# A nanobody against biotin carboxyl carrier protein

The target was the biotin carboxyl carrier protein of acetyl-CoA carboxylase from Eubacteriales, and the binder was a 115-residue nanobody. All structures and binding effects were computed, not measured, and may be mistaken.

Target: MEFDKIVKLIHAVGESGLSEFSFEEGALKISMRGGEKQGKTVEFLPKAVEIKEEIKEKTAVITGKTVKSPLVGTFYAAPSPEAETFVKKGDTVKKGQVLGIVEAMKLMNEIESEYDGVVEDILIGNEDTVEYGQPLFVIA

Starting design: QVQLVESGGGLVQAGGSLRLSCAASGFTVSHAMPAWYRQAPGKEREWVAAITGRSGVTKYADSVKGRFTISRDNAKNTVYLQMNSLKPEDTAVYYCYVLGGGDYWGQGTQVTVSA

Predicted structure:
Amino acid sequence: MEFDKIVKLIHAVGESGLSEFSFEEGALKISMRGGEKQGKTVEFLPKAVEIKEEIKEKTAVITGKTVKSPLVGTFYAAPSPEAETFVKKGDTVKKGQVLGIVEAMKLMNEIESEYDGVVEDILIGNEDTVEYGQPLFVIA
Amino acid sequence: QVQLVESGGGLVQAGGSLRLSCAASGFTVSHAMPAWYRQAPGKEREWVAAITGRSGVTKYADSVKGRFTISRDNAKNTVYLQMNSLKPEDTAVYYCYVLGGGDYWGQGTQVTVSA
């Protein structure tokens, strides 16, 4: 099935006011549930704001720019098990400097600093699993 | 299939030099982390040097810093170890090693440094 036709179907279902839609043709099966619109969020807004502000406060307390994982994989802090780590907390780094490696699908992805600065914190351990967008380093 | 083939070993007098090569197949060195290890008779295998395939960041064991240089040629899919100012204590079997996707070892090449 062509992607353009799928997008058109999604729009048509969304505009129809249906909360659920199912379609089956041959081996192709498409099921959709429309999201219920939650127009009343006042009681949830204080909790969501509290959680968001708490997250912001902790992020702001970590005073710096983060380097995040570009993909899901396994993190390595050194180029070999016995080697010194690429960086340590307190090291001065330059933009483009390798900070670590994320292995995905048997490929080693070198994670470079996006900033000049000092490694304020290292948020991940050697051989830990990481997720897309997960903060790995704080550069101050 | 991943294959690592070391070459360049041999007998050399103290103070001499050798260049080891590790030809890789079944994976791309630029997306790997190659390293060299060595094992002297009666001793455990020890790490010597490592390099990141893409950026070429190098690390060395203290016992070889300033004397050995690891490098790679991504066009030839090959890793090198240039060994200068060799000492009798550098006598060992040298192994090529690649971290990533299953930890691959070469079969080793003998280096013997005579006094």

Numbering is sequential along each chain, not by antibody convention. In the starting binder's first loop, CDR1, His31 paired backbones with target Met108, while Met33 lay on a hydrophobic patch. CDR2 ran from target Pro79 and Phe86 to the acidic Glu110 and Glu112, and CDR3 reached target Glu103 and Met108. Framework residues Tyr37 and Trp47 met the target loop around Ser80 and Glu82.

Each round mutated the parent, the best binder so far.

## Round 1: Positions 50 and 53

Mutating alanine 50 to leucine and glycine 53 to threonine was predicted to diminish binding greatly. Ala50 had rested on target Pro79, and Gly53 had grazed target Glu110. The variant could not be placed reliably, perhaps because one or both sites lacked room for a larger residue. The starting design remained the parent.

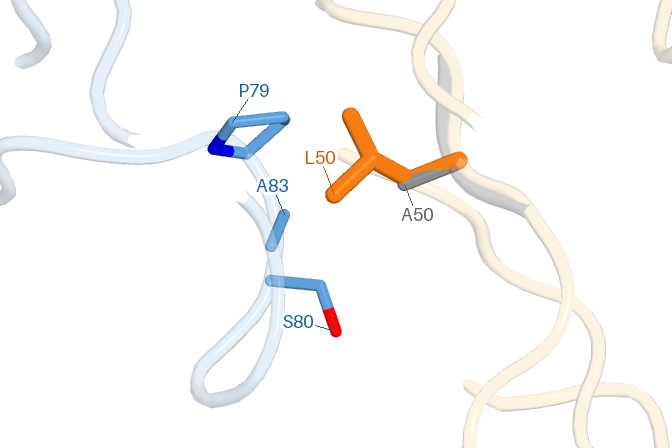
Alanine 50 to leucine, overlaid on the parent's pose, with the old side chain gray, the new one orange, and target Pro79, Ser80 and Ala83 blue. The close-ups each come from a single predicted structure, whose polar contacts are dashed; only those that persist from model to model count as bonds in the text.

## Round 2: Positions 55 and 97

With serine 55 to proline and tyrosine 97 to valine, predicted affinity was much lower. Ser55 had hydrogen-bonded to target Glu110 through both backbone and side chain, whereas Tyr97 had no steady partner. Proline lacks both the amide hydrogen and the hydroxyl, which may explain why no dependable pose emerged. Neither mutation was kept.

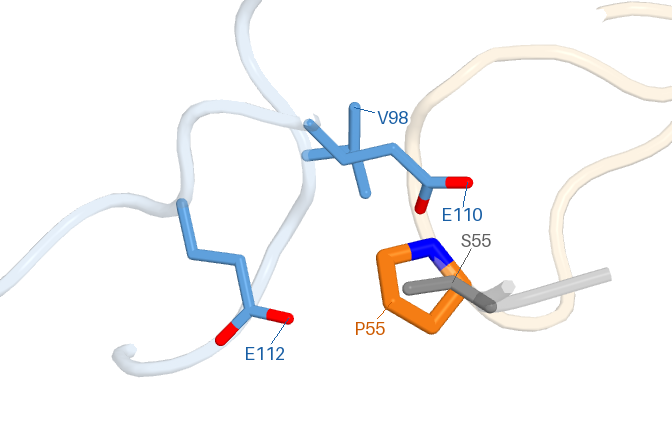
Serine 55 to proline, overlaid on the parent's pose, with target Val98, Glu110 and Glu112.

## Round 3: Positions 33 and 101

Methionine 33 to phenylalanine, with glycine 101 to aspartate, was predicted to be strongly deleterious and was discarded. Met33 had nestled against target Pro79, Ile101 and Met108, and the Gly101 backbone had hydrogen-bonded to target Glu103. The new pose was uncertain, but a rigid ring may have crowded the patch, or aspartate repelled the glutamate.

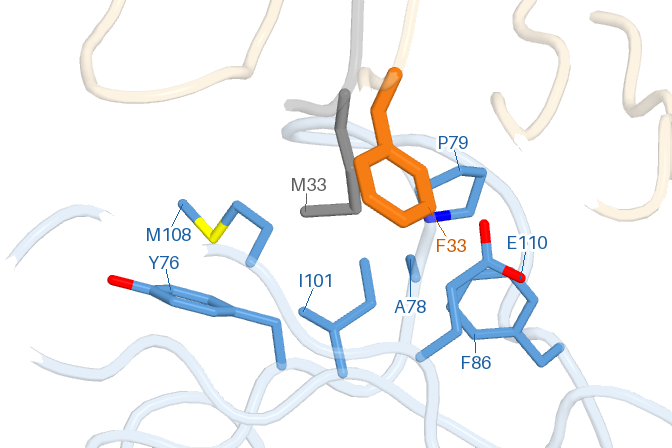
Methionine 33 to phenylalanine, with target residues including Pro79, Ile101 and Met108.

## Round 4: Positions 54 and 55

Changing arginine 54 to aspartate and serine 55 to asparagine sharply lowered predicted affinity, so the parent stood. Both original residues had hydrogen-bonded to target Glu110, and Arg54 had formed a salt bridge with target Glu112. No reliable complex emerged. Reversing a charge beside two carboxylates was a plausible cause, though not tested alone.

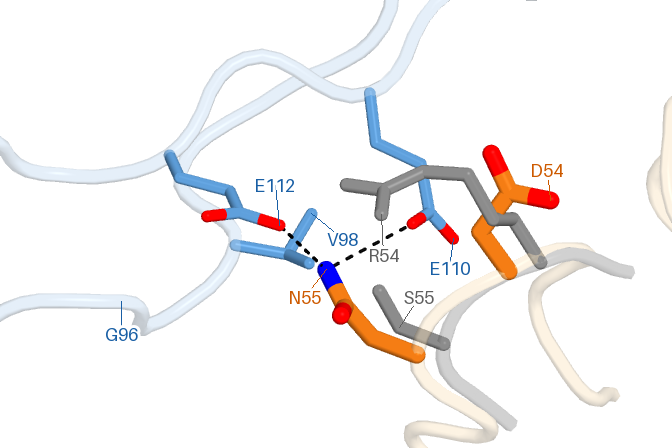
Arginine 54 to aspartate and serine 55 to asparagine, with target Val98, Glu110 and Glu112.

## Round 5: Positions 97 and 99

Tyrosine 97 to phenylalanine and leucine 99 to alanine were together predicted to diminish binding severely, and were dropped. Leu99 had leaned on target Met108, which alanine may have been too short to cover. Tyr97 had made no lasting contact, but with the pose unresolved, a role for its hydroxyl remained possible.

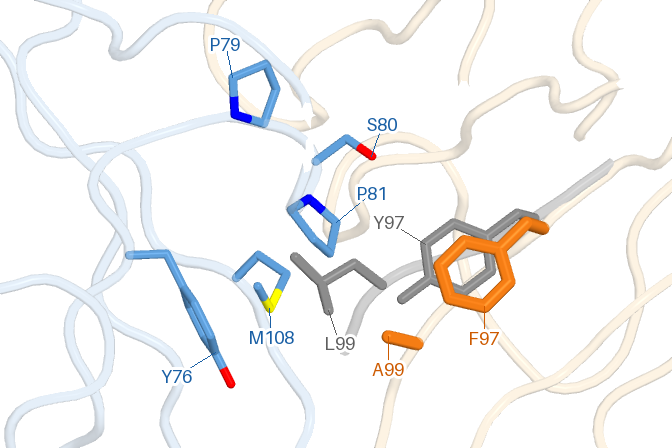
Tyrosine 97 to phenylalanine and leucine 99 to alanine, overlaid on the parent's pose, with target Tyr76, Pro79 and Met108.

## Round 6: Positions 53 and 104

Pairing glycine 53 to threonine with tyrosine 104 to phenylalanine gave far lower predicted affinity, and the parent stayed. The original residues had only brushed target Glu110 and Lys106, respectively, so contacts did not explain the loss of a trustworthy pose. Thr53 had also featured in round 1, suggesting that the loop needed glycine's small size or flexibility.

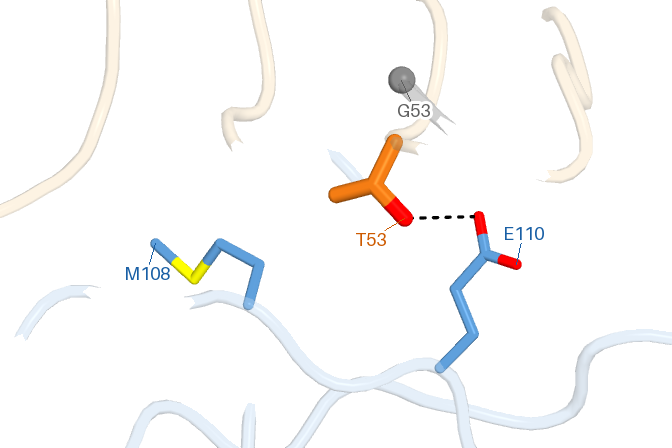
Glycine 53 to threonine, with target Met108 and Glu110.

## Round 7: Positions 55 and 99

Serine 55 to asparagine, with leucine 99 to histidine, was predicted to boost binding. Asn55 preserved the hydrogen bonds to target Glu110, added bonding to Glu112 and packed against Val98 and Glu110. Its longer amide side chain apparently spanned the acidic pair. His99 still touched target Met108 and also reached Tyr76.

Elsewhere, the binder's Gly53 backbone gained a hydrogen bond to target Glu110, while binder Tyr37 lost its bond to target Ser80. Neither mutation could be credited alone, although the result pointed to Asp54 as the likelier problem in round 4. Both entered the new parent.

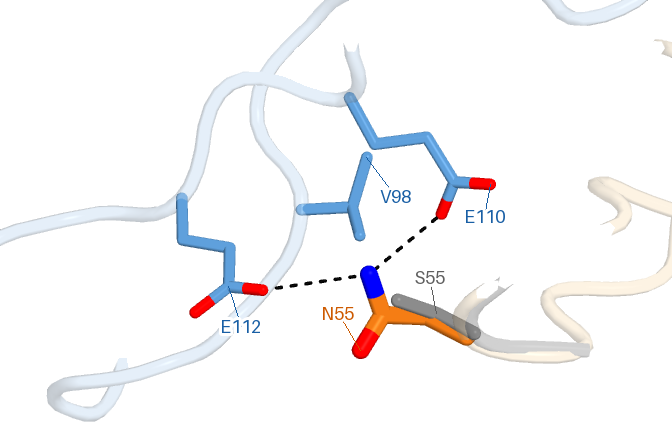
Serine 55 to asparagine, with target Val98, Glu110 and Glu112.

## Round 8: Positions 53 and 54

Glycine 53 to isoleucine plus arginine 54 to tyrosine was predicted to be highly deleterious and was not retained. Both parent residues had offered backbone hydrogen bonds to target Glu110. The variant had no convincing pose; a branched residue may have distorted the turn, and tyrosine removed a positive charge near an acidic surface.

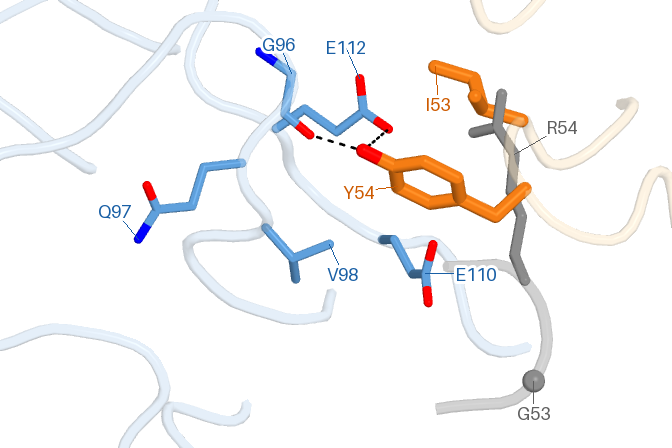
Glycine 53 to isoleucine and arginine 54 to tyrosine, with target Val98, Glu110 and Glu112.

## Round 9: Positions 55 and 59

After asparagine 55 to histidine and lysine 59 to glycine, predicted affinity was lower. His55 kept asparagine's partners and added packing against target Glu112. Gly59, however, lost the lysine's contacts with target Pro79 and Ala83 and its hydrogen bond to the Thr85 backbone. That loss probably outweighed gains elsewhere, including a bond from binder His99 to target Glu103. The parent was unchanged.

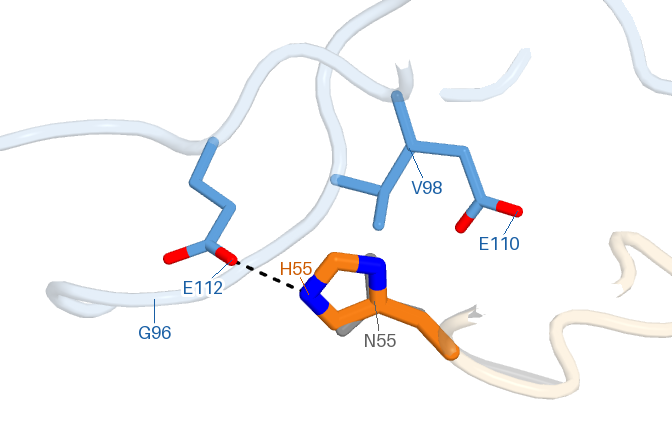
Asparagine 55 to histidine, with the parent overlaid on the new pose beside target Val98, Glu110 and Glu112.

## Round 10: Positions 52 and 57

Mutating threonine 52 to lysine and valine 57 to arginine was predicted to diminish binding steeply, and neither was adopted. Both original residues had packed against target Phe86, with Thr52 also hydrogen-bonding to target Glu110 and Val57 touching target Val98. The variant's placement was uncertain. Long, charged chains probably suited this compact, partly hydrophobic site poorly.

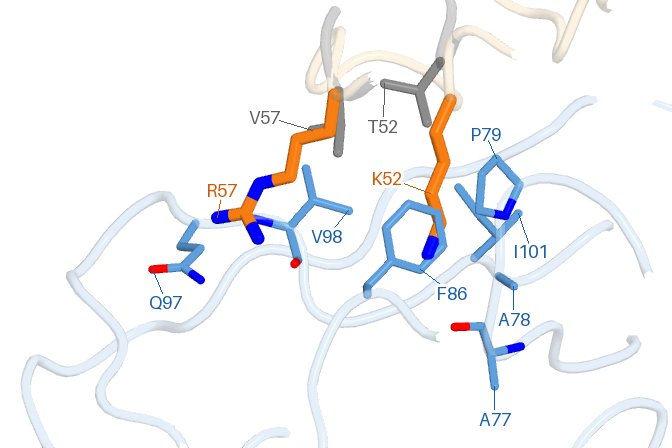
Threonine 52 to lysine and valine 57 to arginine, overlaid on the parent's pose, with target Pro79, Phe86 and Val98.

## Round 11: Positions 59 and 101

With lysine 59 to arginine and glycine 101 to proline, predicted affinity was higher. Arg59 retained lysine's packing, added target Glu84, and hydrogen-bonded to the target backbone at Glu84, Thr85 and Phe86. Its broad guanidinium group can engage several carbonyls at once, a plausible source of the gain.

Pro101 only skimmed target Lys106, although it may have helped by stiffening CDR3. Nearby, binder His99 gained a hydrogen bond to target Glu103 and lost contact with target Tyr76. Both mutations were carried forward.

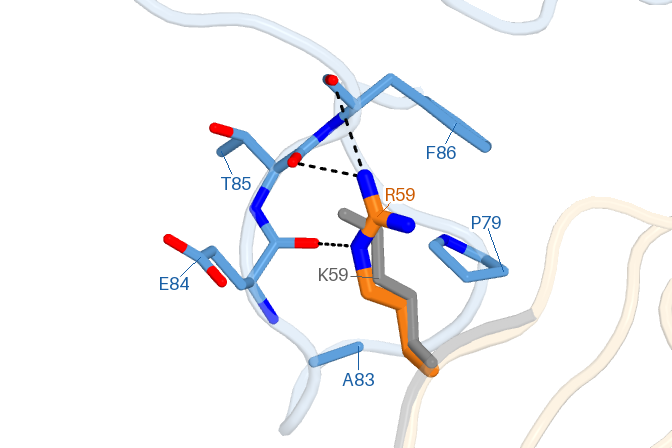
Lysine 59 to arginine, with target Pro79, Ala83, Glu84, Thr85 and Phe86.

## Round 12: Positions 33 and 103

Methionine 33 to valine, with aspartate 103 to histidine, was predicted to be strongly beneficial. Val33 kept methionine's contacts with target Pro79 and Met108 but gave up Tyr76 and Ile101, while binder His99 regained target Tyr76. Binder position 103 had no steady partner before or after.

Contacts alone did not explain so large a gain. Compact valine may have let the surfaces settle together, or removing a negative charge may have eased repulsion from the acidic target. The double mutant became the parent.

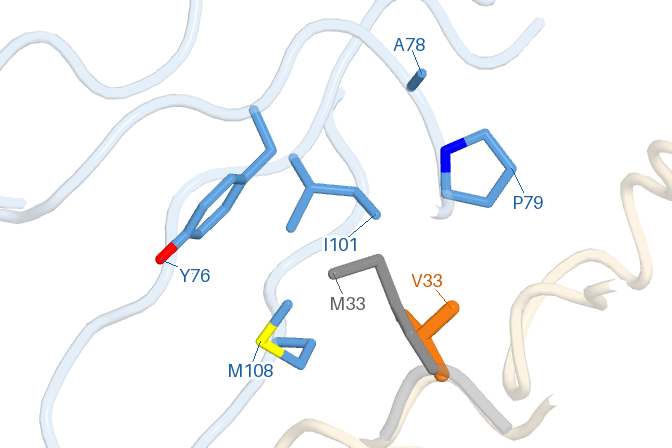
Methionine 33 to valine, with target Tyr76, Pro79, Ile101 and Met108.

## Round 13: Positions 99 and 100

Changing histidine 99 to serine and glycine 100 to glutamate left predicted affinity far lower, so both were rejected. His99 had contacted target Tyr76, Met108 and Glu103, a spread probably beyond serine's reach. Gly100 had lightly touched the target around Glu103, where another carboxylate could be repelled. No reliable pose was available to check either idea.

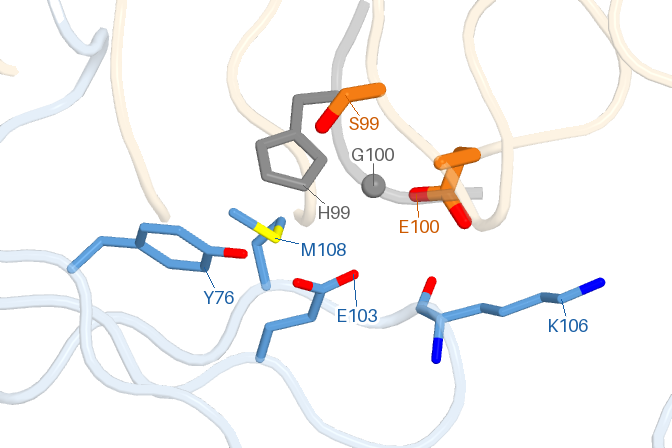
Histidine 99 to serine and glycine 100 to glutamate, overlaid on the parent's pose, with target Tyr76, Glu103, Lys106 and Met108.

## Round 14: Positions 33 and 55

Valine 33 to tyrosine and asparagine 55 to methionine were jointly predicted to be very deleterious, and were set aside. The pose became doubtful. As in round 3, an aromatic ring may have crowded target Pro79 and Met108, while methionine lacked the amide that had bonded to target Glu110 and Glu112.

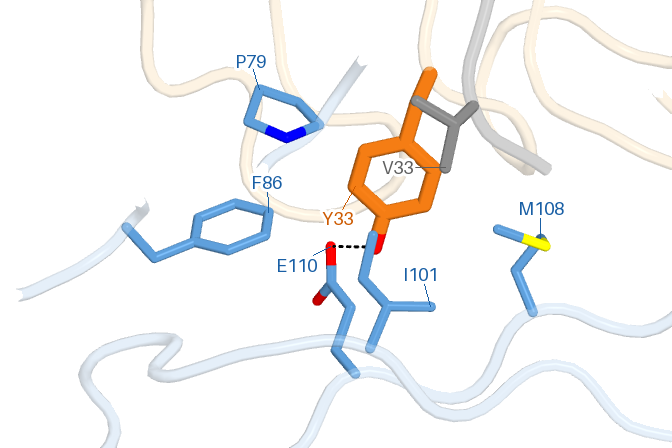
Valine 33 to tyrosine, with target Pro79, Phe86, Ile101 and Met108.

## Round 15: Positions 55 and 99

Asparagine 55 to leucine, with histidine 99 to leucine, was predicted to diminish binding greatly, leaving the parent in place. The variant found no secure pose. Leucine resembles these residues in size but could not reproduce their side-chain hydrogen bonds to target Glu110, Glu112 and Glu103, suggesting that polarity mattered.

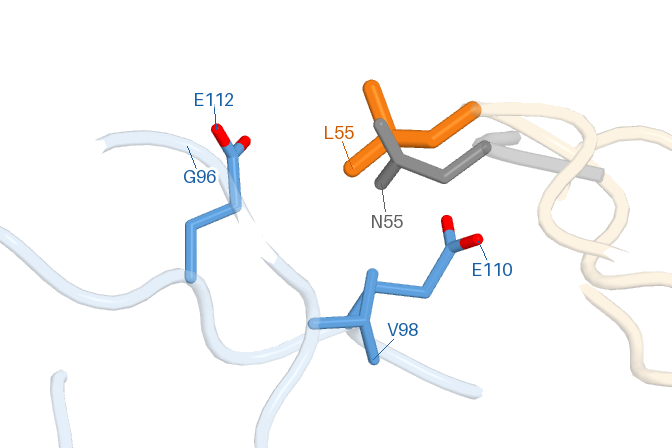
Asparagine 55 to leucine, with target Val98, Glu110 and Glu112.

## Round 16: Positions 32 and 57

With alanine 32 to tyrosine and valine 57 to isoleucine, predicted affinity fell sharply, and neither was kept. Ala32 had scarcely reached target Met108, whereas Val57 had sat against target Phe86 and Val98. Added bulk may have disturbed CDR1 or overfilled the latter site, but the complex was too uncertain to tell.

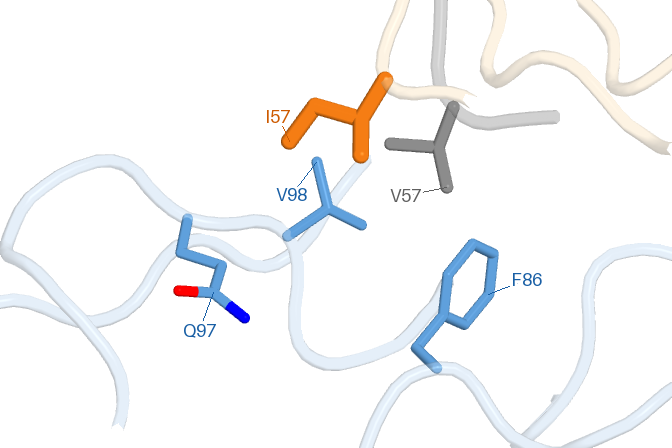
Valine 57 to isoleucine, with target Phe86, Gln97 and Val98.

## Round 17: Positions 55 and 99

Combining asparagine 55 to phenylalanine with histidine 99 to leucine was predicted to be severely deleterious, and the parent was retained. As in round 15, hydrocarbons replaced the hydrogen-bonding partners of target Glu110, Glu112 and Glu103, and no credible pose resulted. Both variants carried Leu99, so the cost at position 55 could not be separated.

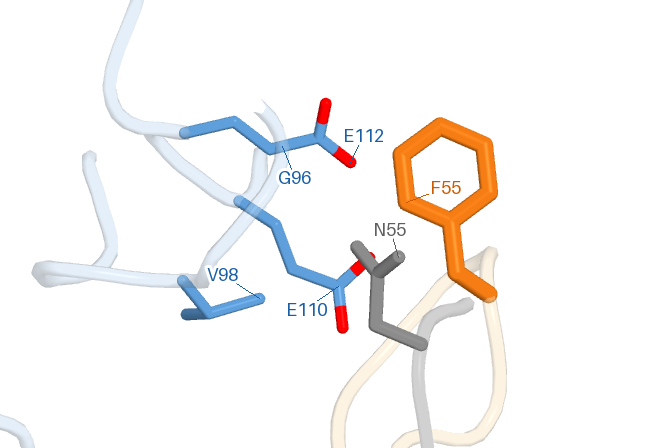
Asparagine 55 to phenylalanine, with target Val98, Glu110 and Glu112.

## The final design and the target's preferences

The best design came from round 12 and carried Val33, Asn55, Arg59, His99, Pro101 and His103. Its interface was modelled with confidence, and its predicted affinity was far higher than at the start.

Final design: QVQLVESGGGLVQAGGSLRLSCAASGFTVSHAVPAWYRQAPGKEREWVAAITGRNGVTRYADSVKGRFTISRDNAKNTVYLQMNSLKPEDTAVYYCYVHGPGHYWGQGTQVTVSA

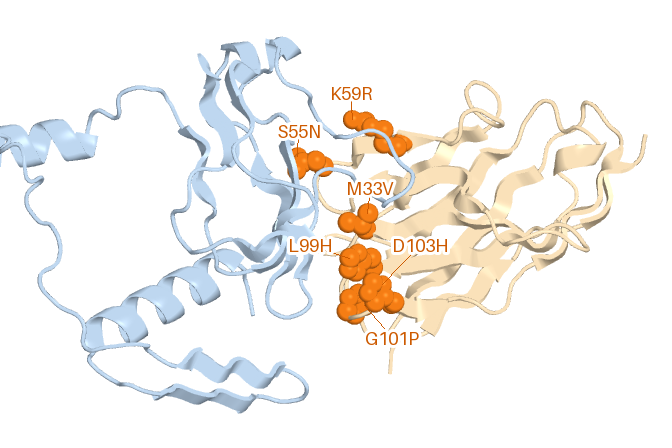
The whole final complex, with the target pale blue, the binder pale orange and the side chains that differ from the start as orange spheres.

Because mutations came in pairs, preferences at single positions remain inferences. The predictions favored hydrogen-bond donors facing the target's glutamates: binder Thr52, Asn55 and the backbone of residues 53 to 55 at Glu110, Arg54 and Asn55 at Glu112, and His99 at Glu103, with its ring also covering target Tyr76 and Met108. They likewise favored a long donor, Arg59, along the target backbone from Glu84 to Phe86.

Over target Pro79, Phe86, Val98 and Met108, they favored compact nonpolar side chains, namely binder Val33, Ala50 and Val57. Binder His31, Tyr37 and Trp47 completed the interface but were never varied. The predictions disfavored variants with aromatic residues at binder position 33, added bulk at 32, 50, 52, 53 or 57, hydrophobic replacements at 55 or 99, truncation at 59 or 99, or new negative charges near the target's glutamates.